User: How can a small helical binder cover a site where greasy side chains lie among charges and exposed backbone groups? The target is a THAP4-like heme-binding beta-barrel domain-containing protein from Bacteroidota.

Target sequence: MSKNIENPLVQLIGVWKGEMGVDIAPKPDEDENNPYYEVLTIEPIELEVENAEEQELDAVRYHQVVREKANDKVSHSETGYWLWDKNENTIMNSFSIPRGVNILAGGEVSLTNNELKLTVAVAENDTKWGIVQSPFMLQKAKTLSFKREFKFANNKLSYTQEMVLAIYGKTFTHTDKNTLTKE

Starting minibinder: GEEEKERLRDVTREFMRLFPSIGMSLSDSETYSMLRSLLEDRGIDMDDPELDLVAREVFWEERNR

Computed backbone of the complex, before any changes:
């Protein structure tokens, strides 16, 4: 029997697109609609991870790019892994953002009513998970916490996420959500 | 007055120049919302339409640099 029957992350493999995003930019006289699009590529890693015969990890790797439609300017880029330890019932999201932030967030996976849900979180003083960021980020835009939820059902992949940052001595909560369809 | 408008411009320029230096990808609407909150914390009445207009002008200039 194939291991993929027990690996829920296989359902996520593919190229996912979200093309209906619109941002509203303030201008002196009127607001401007700025449409954007997102491509999330999720791939198998072609490696079976067996640590000391006690930990078996199922994993996929991904790369996400968000662009403004008008000029294709990249507004967000991220690359990482989703990792599942079935025996400990632990899902992990390990990723890098190219401003010098690296996160290992952890949480739970569930599959209920044919909806796969991956939920992870991390905060700066966490004892299991972690946020590591460059000295410039620590001083200017310190990430304090992060949480993310991926949902897959009916051939749609959606996510919500929150990142809390200290910028300019003030705490900001940055939230994102999107629903993607497979190419 | 004119002093308050110039202070608003200075804060806005400093704030907007921080984001490119940290490589953070925020939407324009979220960035402006954060800017308005910062300006209000600094005692600037962002419900005043003249001040909102000045903030929008500088925001747009910095966004397009």
């Amino acid at each position: 029997m194939s291991k993929n029957i027990e690996n829920p992350l296989v359902q996520l493999i593919g190229v996912w697109k979200g093309e209906m995003g619109v941002d509203i930019a303030p201008k002196p006289d009127e607001d401007e609609n700025n449409p954007y699009y997102e491509v999330l590529t999720i791939e198998p890693i072609e490696l079976e991870v067996e640590n000391a015969e006690e930990q078996e990890l199922d994993a996929v790797r991904y790369h996400q790019v968000v662009r403004e439609k008008a000029n294709d300017k990249v507004s967000h880029s991220e690359t990482g892994y989703w990792l599942w330890d079935k025996n400990e019932n632990t899902i992990m999201n390990s990723f890098s953002i190219p401003r010098g932030v690296n996160i290992l967030a952890g949480g739970e996976v569930s599959l209920t009513n044919n909806e796969l849900k991956l939920t992870v979180a991390v905060a700066e003083n966490d004892t299991k998970w972690g946020i590591v960021q460059s000295p410039f980020m620590l001083q200017k835009a310190k990430t304090l916490s992060f949480k993310r939820e991926f949902k897959f059902a009916n051939n749609k992949l959606s996510y919500t996420q929150e990142m809390v940052l200290a910028i300019y001595g003030k705490t900001f909560t940055h939230t994102d959500k999107n629903t993607l369809t497979k190419e | 007055g004119e002093e308050e408008k110039e202070r608003l411009r200075d804060v806005t320029r400093e704030f907007m120049r921080l984001f490119p230096s940290i490589g953070m990808s925020l939407s324009d609407s979220e960035t402006y919302s954060m800017l308005r909150s910062l300006l209000e914390d600094r005692g600037i009445d962002m419900d005043d339409p003249e001040l909102d207009l000045v903030a929008r002008e500088v925001f747009w200039e910095e966004r397009n640099r």

Reply: It has to bury nonpolar surface while supplying partners for the polar groups it shields from water. Every structure and binding effect here comes from a model that predicts and scores interfaces, and none is measured.

User: What does S27K do?

Reply: Binder S27, in the loop after helix 1, rests against target D23. The mutant ranks higher and is carried forward. Lysine keeps that contact and hydrogen-bonds to the backbone of target T175. Its reach and positive charge probably suit this acidic neighborhood.

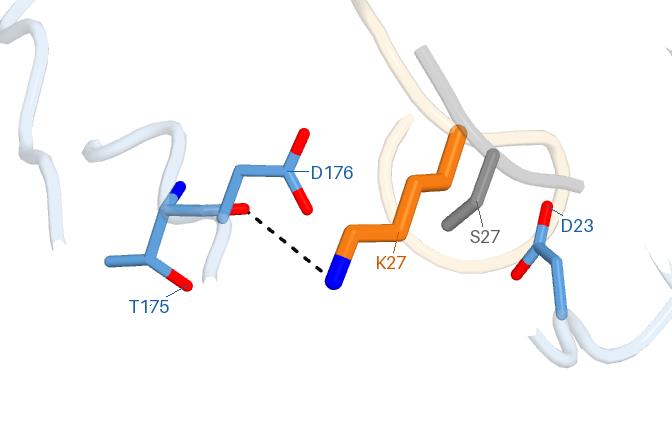
S27K, with the old side chain in gray, the new one in orange, and target D23, T175 and D176 in blue. The close-ups each come from a single predicted structure, whose polar contacts are dashed; the text goes by what most predictions agree on, which may be fewer bonds.

User: And S25G, in the same loop?

Reply: Binder S25 lies against target H76. The ranking is about the same, so serine stays. Glycine only grazes target S75, H76 and H174, which suggests that the serine side chain contributes little.

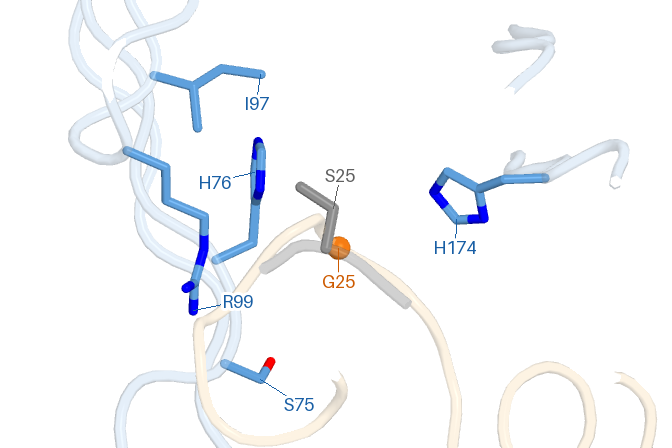
S25G beside target S75, H76, I97, R99 and H174.

User: What about V11F in helix 1?

Reply: Binder V11 has no consistent contact with the target. The substitution is predicted to improve binding and joins S27K in the best design so far. Phenylalanine reaches target Y168, plausibly bridging a gap that valine cannot. Elsewhere, binder S21 meets target R99 and F136, and binder K27 forms a salt bridge with target D176.

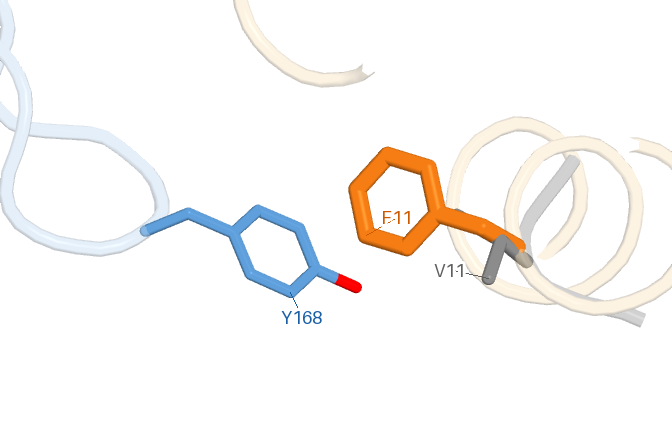
V11F beside target Y168.

User: How does D28A fare?

Reply: Binder D28, at the start of helix 2, touches target A25 and hydrogen-bonds through its backbone to target D23, while sitting near the like charges of target D23 and E68. The mutant ranks lower and is dropped. Alanine keeps both contacts, but packing is lost between binder S29 and target I24, and between binder W60 and target A25. Aspartate may stabilize the start of the helix enough to outweigh the repulsion.

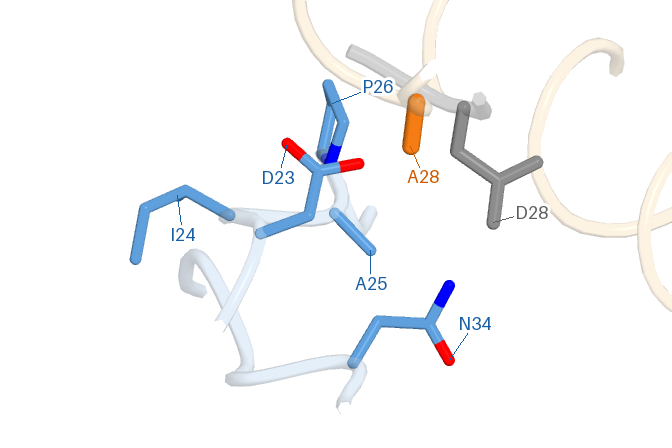
D28A with target D23, I24, A25, P26 and N34.

User: What happens with K27A+R56P?

Reply: Binder K27 touches target D23 and Y36 and pairs with D176. Binder R56, in helix 3, lies against target P26 and K27, hydrogen-bonds to the latter's backbone and pairs with target D31. The calculation strongly disfavors this mutant, and it is discarded. No reliable placement emerges, so its contacts are unknown. Removing both salt bridges and putting proline in a helix could each contribute.

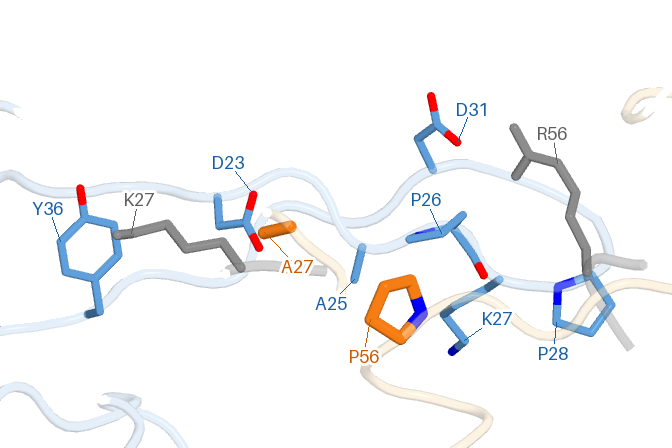
K27A+R56P laid onto the earlier design's pose, with target D23, A25, P26, K27, P28, D31 and Y36.

User: And S21M+R56M?

Reply: Binder S21, in helix 1, touches target F136 and bonds through its backbone to target R99, while binder R56 holds the target loop from P26 to D31. The predicted effect is negative, so neither is kept. Binder M21 still meets target F136, but M56 makes no lasting contact, and binder K27 loses its salt bridge. The missing charge at 56 is a plausible cause, though it is not isolated.

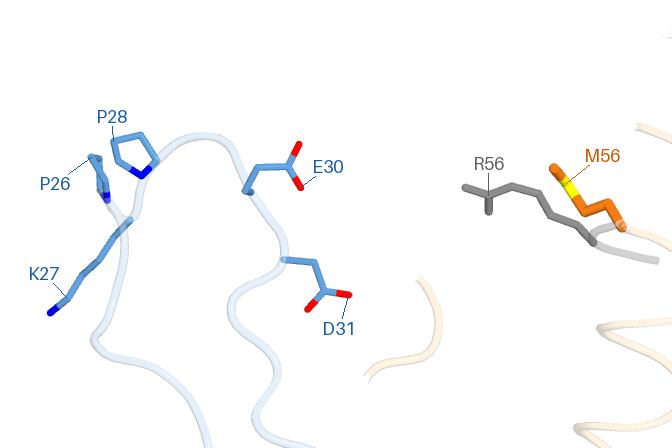
R56M with target P26, K27, P28, E30 and D31.

User: What does D28P+R42M do to helix 2?

Reply: Binder D28 contacts target D23 and A25, whereas binder R42 just brushes target Y168. This mutant is inferior by the score and is set aside. Proline still touches target A25, and binder M42 has no stable partner. The backbone bonds from binder positions 28 and 29 to target D23 and I24 disappear. Proline's lack of an amide hydrogen may matter, although R42M could share the blame.

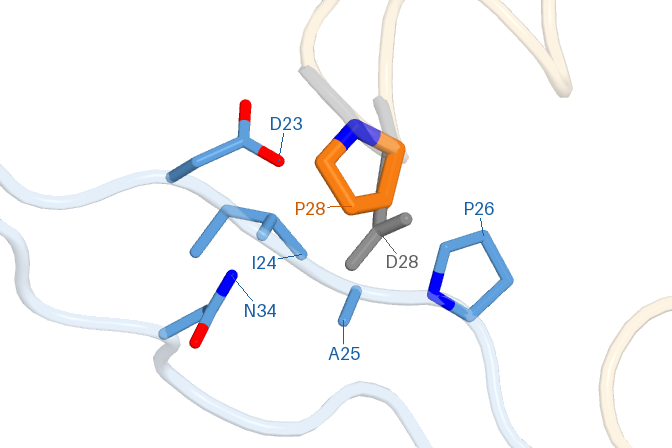
D28P with target D23, I24, A25, P26 and N34.

User: How about Y32R?

Reply: Binder Y32, in helix 2, packs against target P26. The substitution is predicted to impair binding, so tyrosine stays. Arginine finds no steady partner, and the backbone bond between binder S29 and target I24 is lost. An aromatic face probably suits the proline ring better than a flexible, charged chain does.

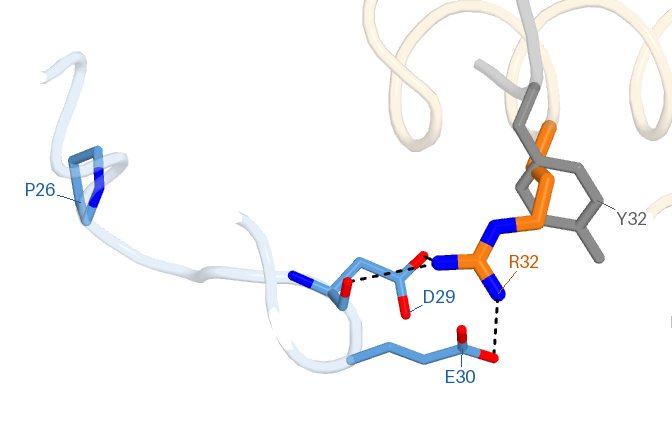
Y32R near target P26, D29 and E30.

User: What comes of S25G+L26F?

Reply: In the binder loop, S25 hydrogen-bonds to target H76 and H174, and L26 leans on that same H174. The pair is favored by the calculation and carried forward. Binder G25 makes a backbone bond with target S75, binder F26 covers target L165 and H174, and binder M24 gains target I97 and V101. Since S25G alone is neutral in an earlier design, fuller nonpolar packing by phenylalanine is the likelier cause, perhaps helped by glycine's flexibility.

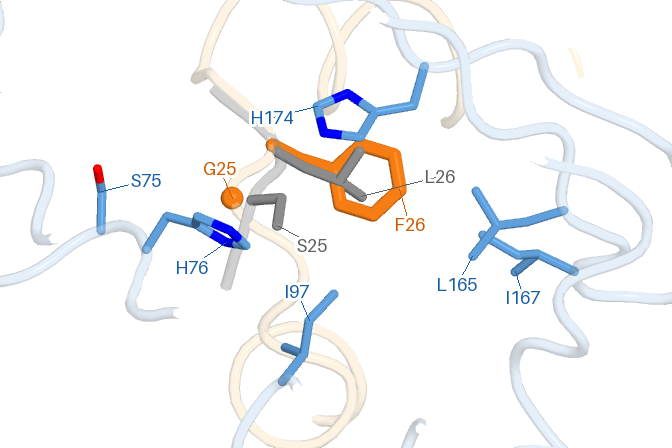
S25G+L26F among target S75, H76, I97, L165, I167 and H174.

User: And I22W+R63N?

Reply: Binder I22, in helix 1, sits against target M137 and A141, and binder R63, in helix 3, pairs with target E68. The mutant ranks lower and is not kept. Tryptophan meets target V74 instead, asparagine makes a backbone hydrogen bond with target K73, and binder M24 leaves target I97 and V101. The bulky ring may displace the binder, and the lost salt bridge may add to the cost.

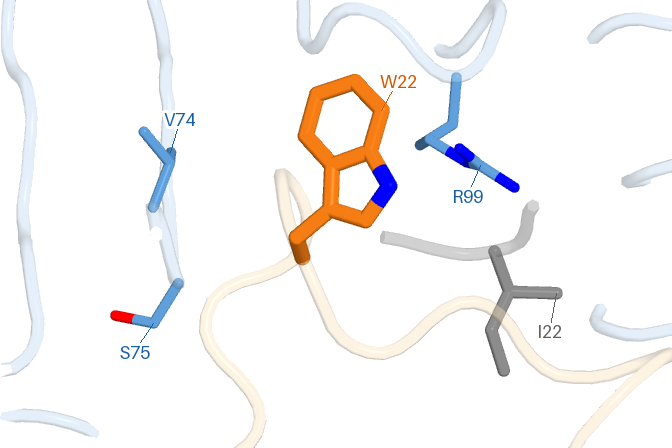
I22W with target V74, S75 and R99, the old binder laid onto the new pose.

User: What about L53F+F59V in helix 3?

Reply: Binder L53 touches target P28, and binder F59 touches target P26. The predicted effect is roughly neutral, leaving the best design so far unchanged. Binder F53 adds target D29, while V59 hardly reaches its proline. Binder R63 trades its salt bridge for a bond to the backbone of target P26. Gains and losses may cancel.

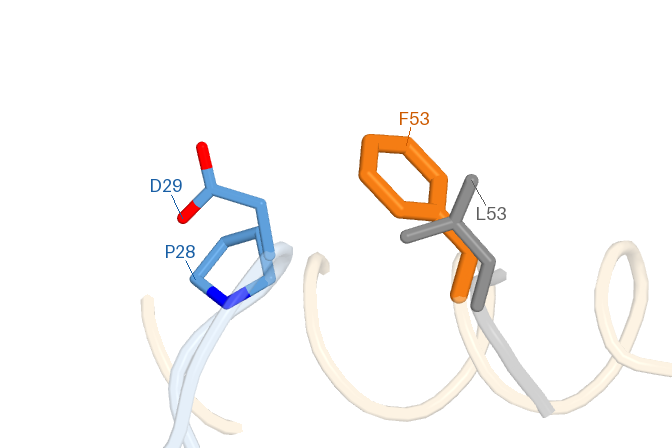
L53F beside target P28 and D29.

User: How does G25Y+D41E compare?

Reply: Binder G25 bonds backbone to backbone with target S75, and binder D41, in helix 2, forms a salt bridge with target K170. The calculation disfavors the pair, so it is dropped. Tyrosine keeps the bond and adds target H76, I97 and M163, but binder M24 loses target I97, V101 and M137. Glutamate scarcely reaches target K170. Competition with methionine for space, the lost bridge, or both could be responsible.

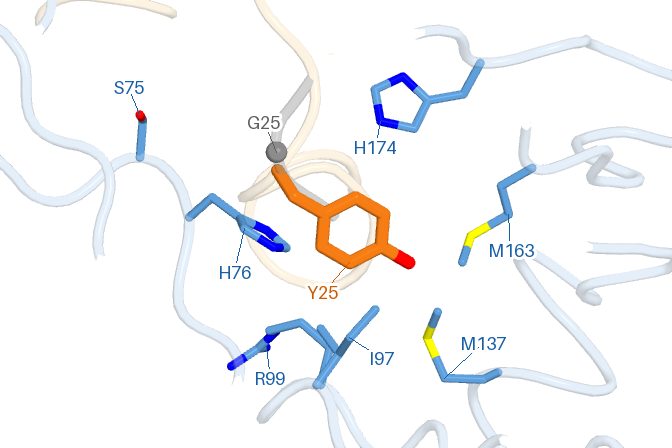
G25Y among target S75, H76, I97, R99, M137, M163 and H174.

User: And F11K+L38Q?

Reply: Binder F11 and L38 both contact target Y168, and L38, in helix 2, also meets target K170 and F172. The predicted effect is negative, and both original residues stay. Lysine makes no persistent contact, while glutamine bonds to the backbone of target I167 and Y168. Binder E14 loses its hydrogen bond to that tyrosine, and binder F15 its packing. The new polar bonds apparently fail to replace the nonpolar cover.

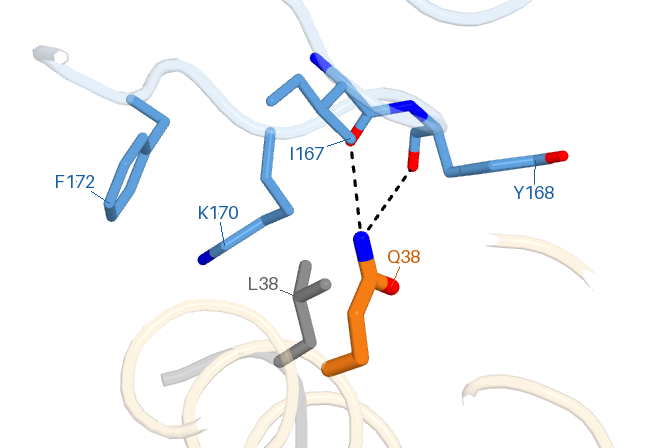
L38Q with target I167, Y168, K170 and F172.

User: What does F19M+R56K do?

Reply: Binder F19, in helix 1, has no regular target contact at this stage. Binder R56 lies along target P26, K27 and P28 and pairs with D31. The mutant is superior by the score and becomes the best design so far. Methionine also lacks a partner, and lysine keeps the packing and salt bridge but loses the bond to the backbone of target K27. These contacts do not explain the gain.

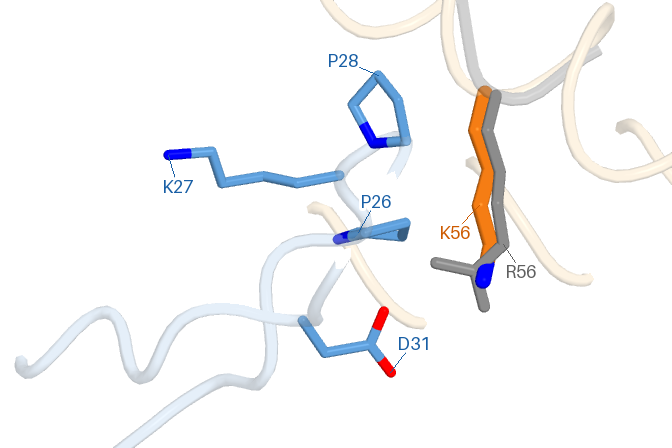
R56K with target P26, K27, P28 and D31.

User: How about L18F+F59M?

Reply: Binder L18, in helix 1, touches target F136, K140 and Y168, and binder F59 rests on target P26. The ranking is essentially unchanged, so neither is adopted. Binder F18 adds target I167, while M59 loses hold of the proline, possibly offsetting the extra packing.

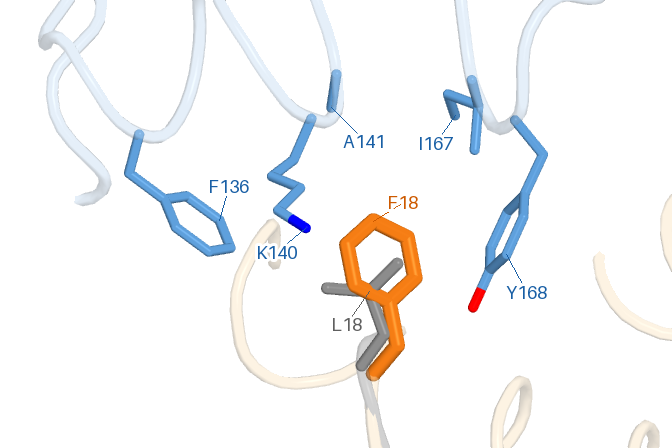
L18F among target F136, K140, A141, I167 and Y168.

User: Which design is best overall, and what does this target want?

Reply: The best carries V11F+F19M+S25G+L26F+S27K+R56K. It ranks far higher than the start, with a confidently predicted interface.

Final sequence: GEEEKERLRDFTREFMRLMPSIGMGFKDSETYSMLRSLLEDRGIDMDDPELDLVAKEVFWEERNR

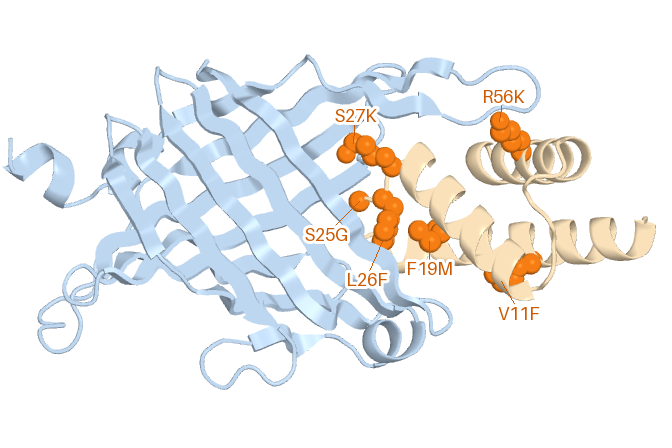
The final complex, with the target in pale blue, the binder in pale orange and side chains that differ from the start as orange spheres.

The predictions favor nonpolar cover around target Y168, from binder F11 and L38. In the binder loop, they favor M24 against target I97 and V101, a small residue at 25, and an aromatic ring at 26 against target L165 and H174. Binder Y32 supplies a ring for target P26.

Around this packing, they favor positive side chains at binder 27 and 56, facing target D176 and D31, and aspartate at binder 28. Binder D41 and R63 retain salt bridges to target K170 and E68, though their separate value is uncertain. The calculation disfavors alanine at 28 and arginine at 32. On the weaker evidence of paired substitutions, it also argues against proline at 28 or 56, bulky rings at 22 or 25, and polar side chains at 11 or 38.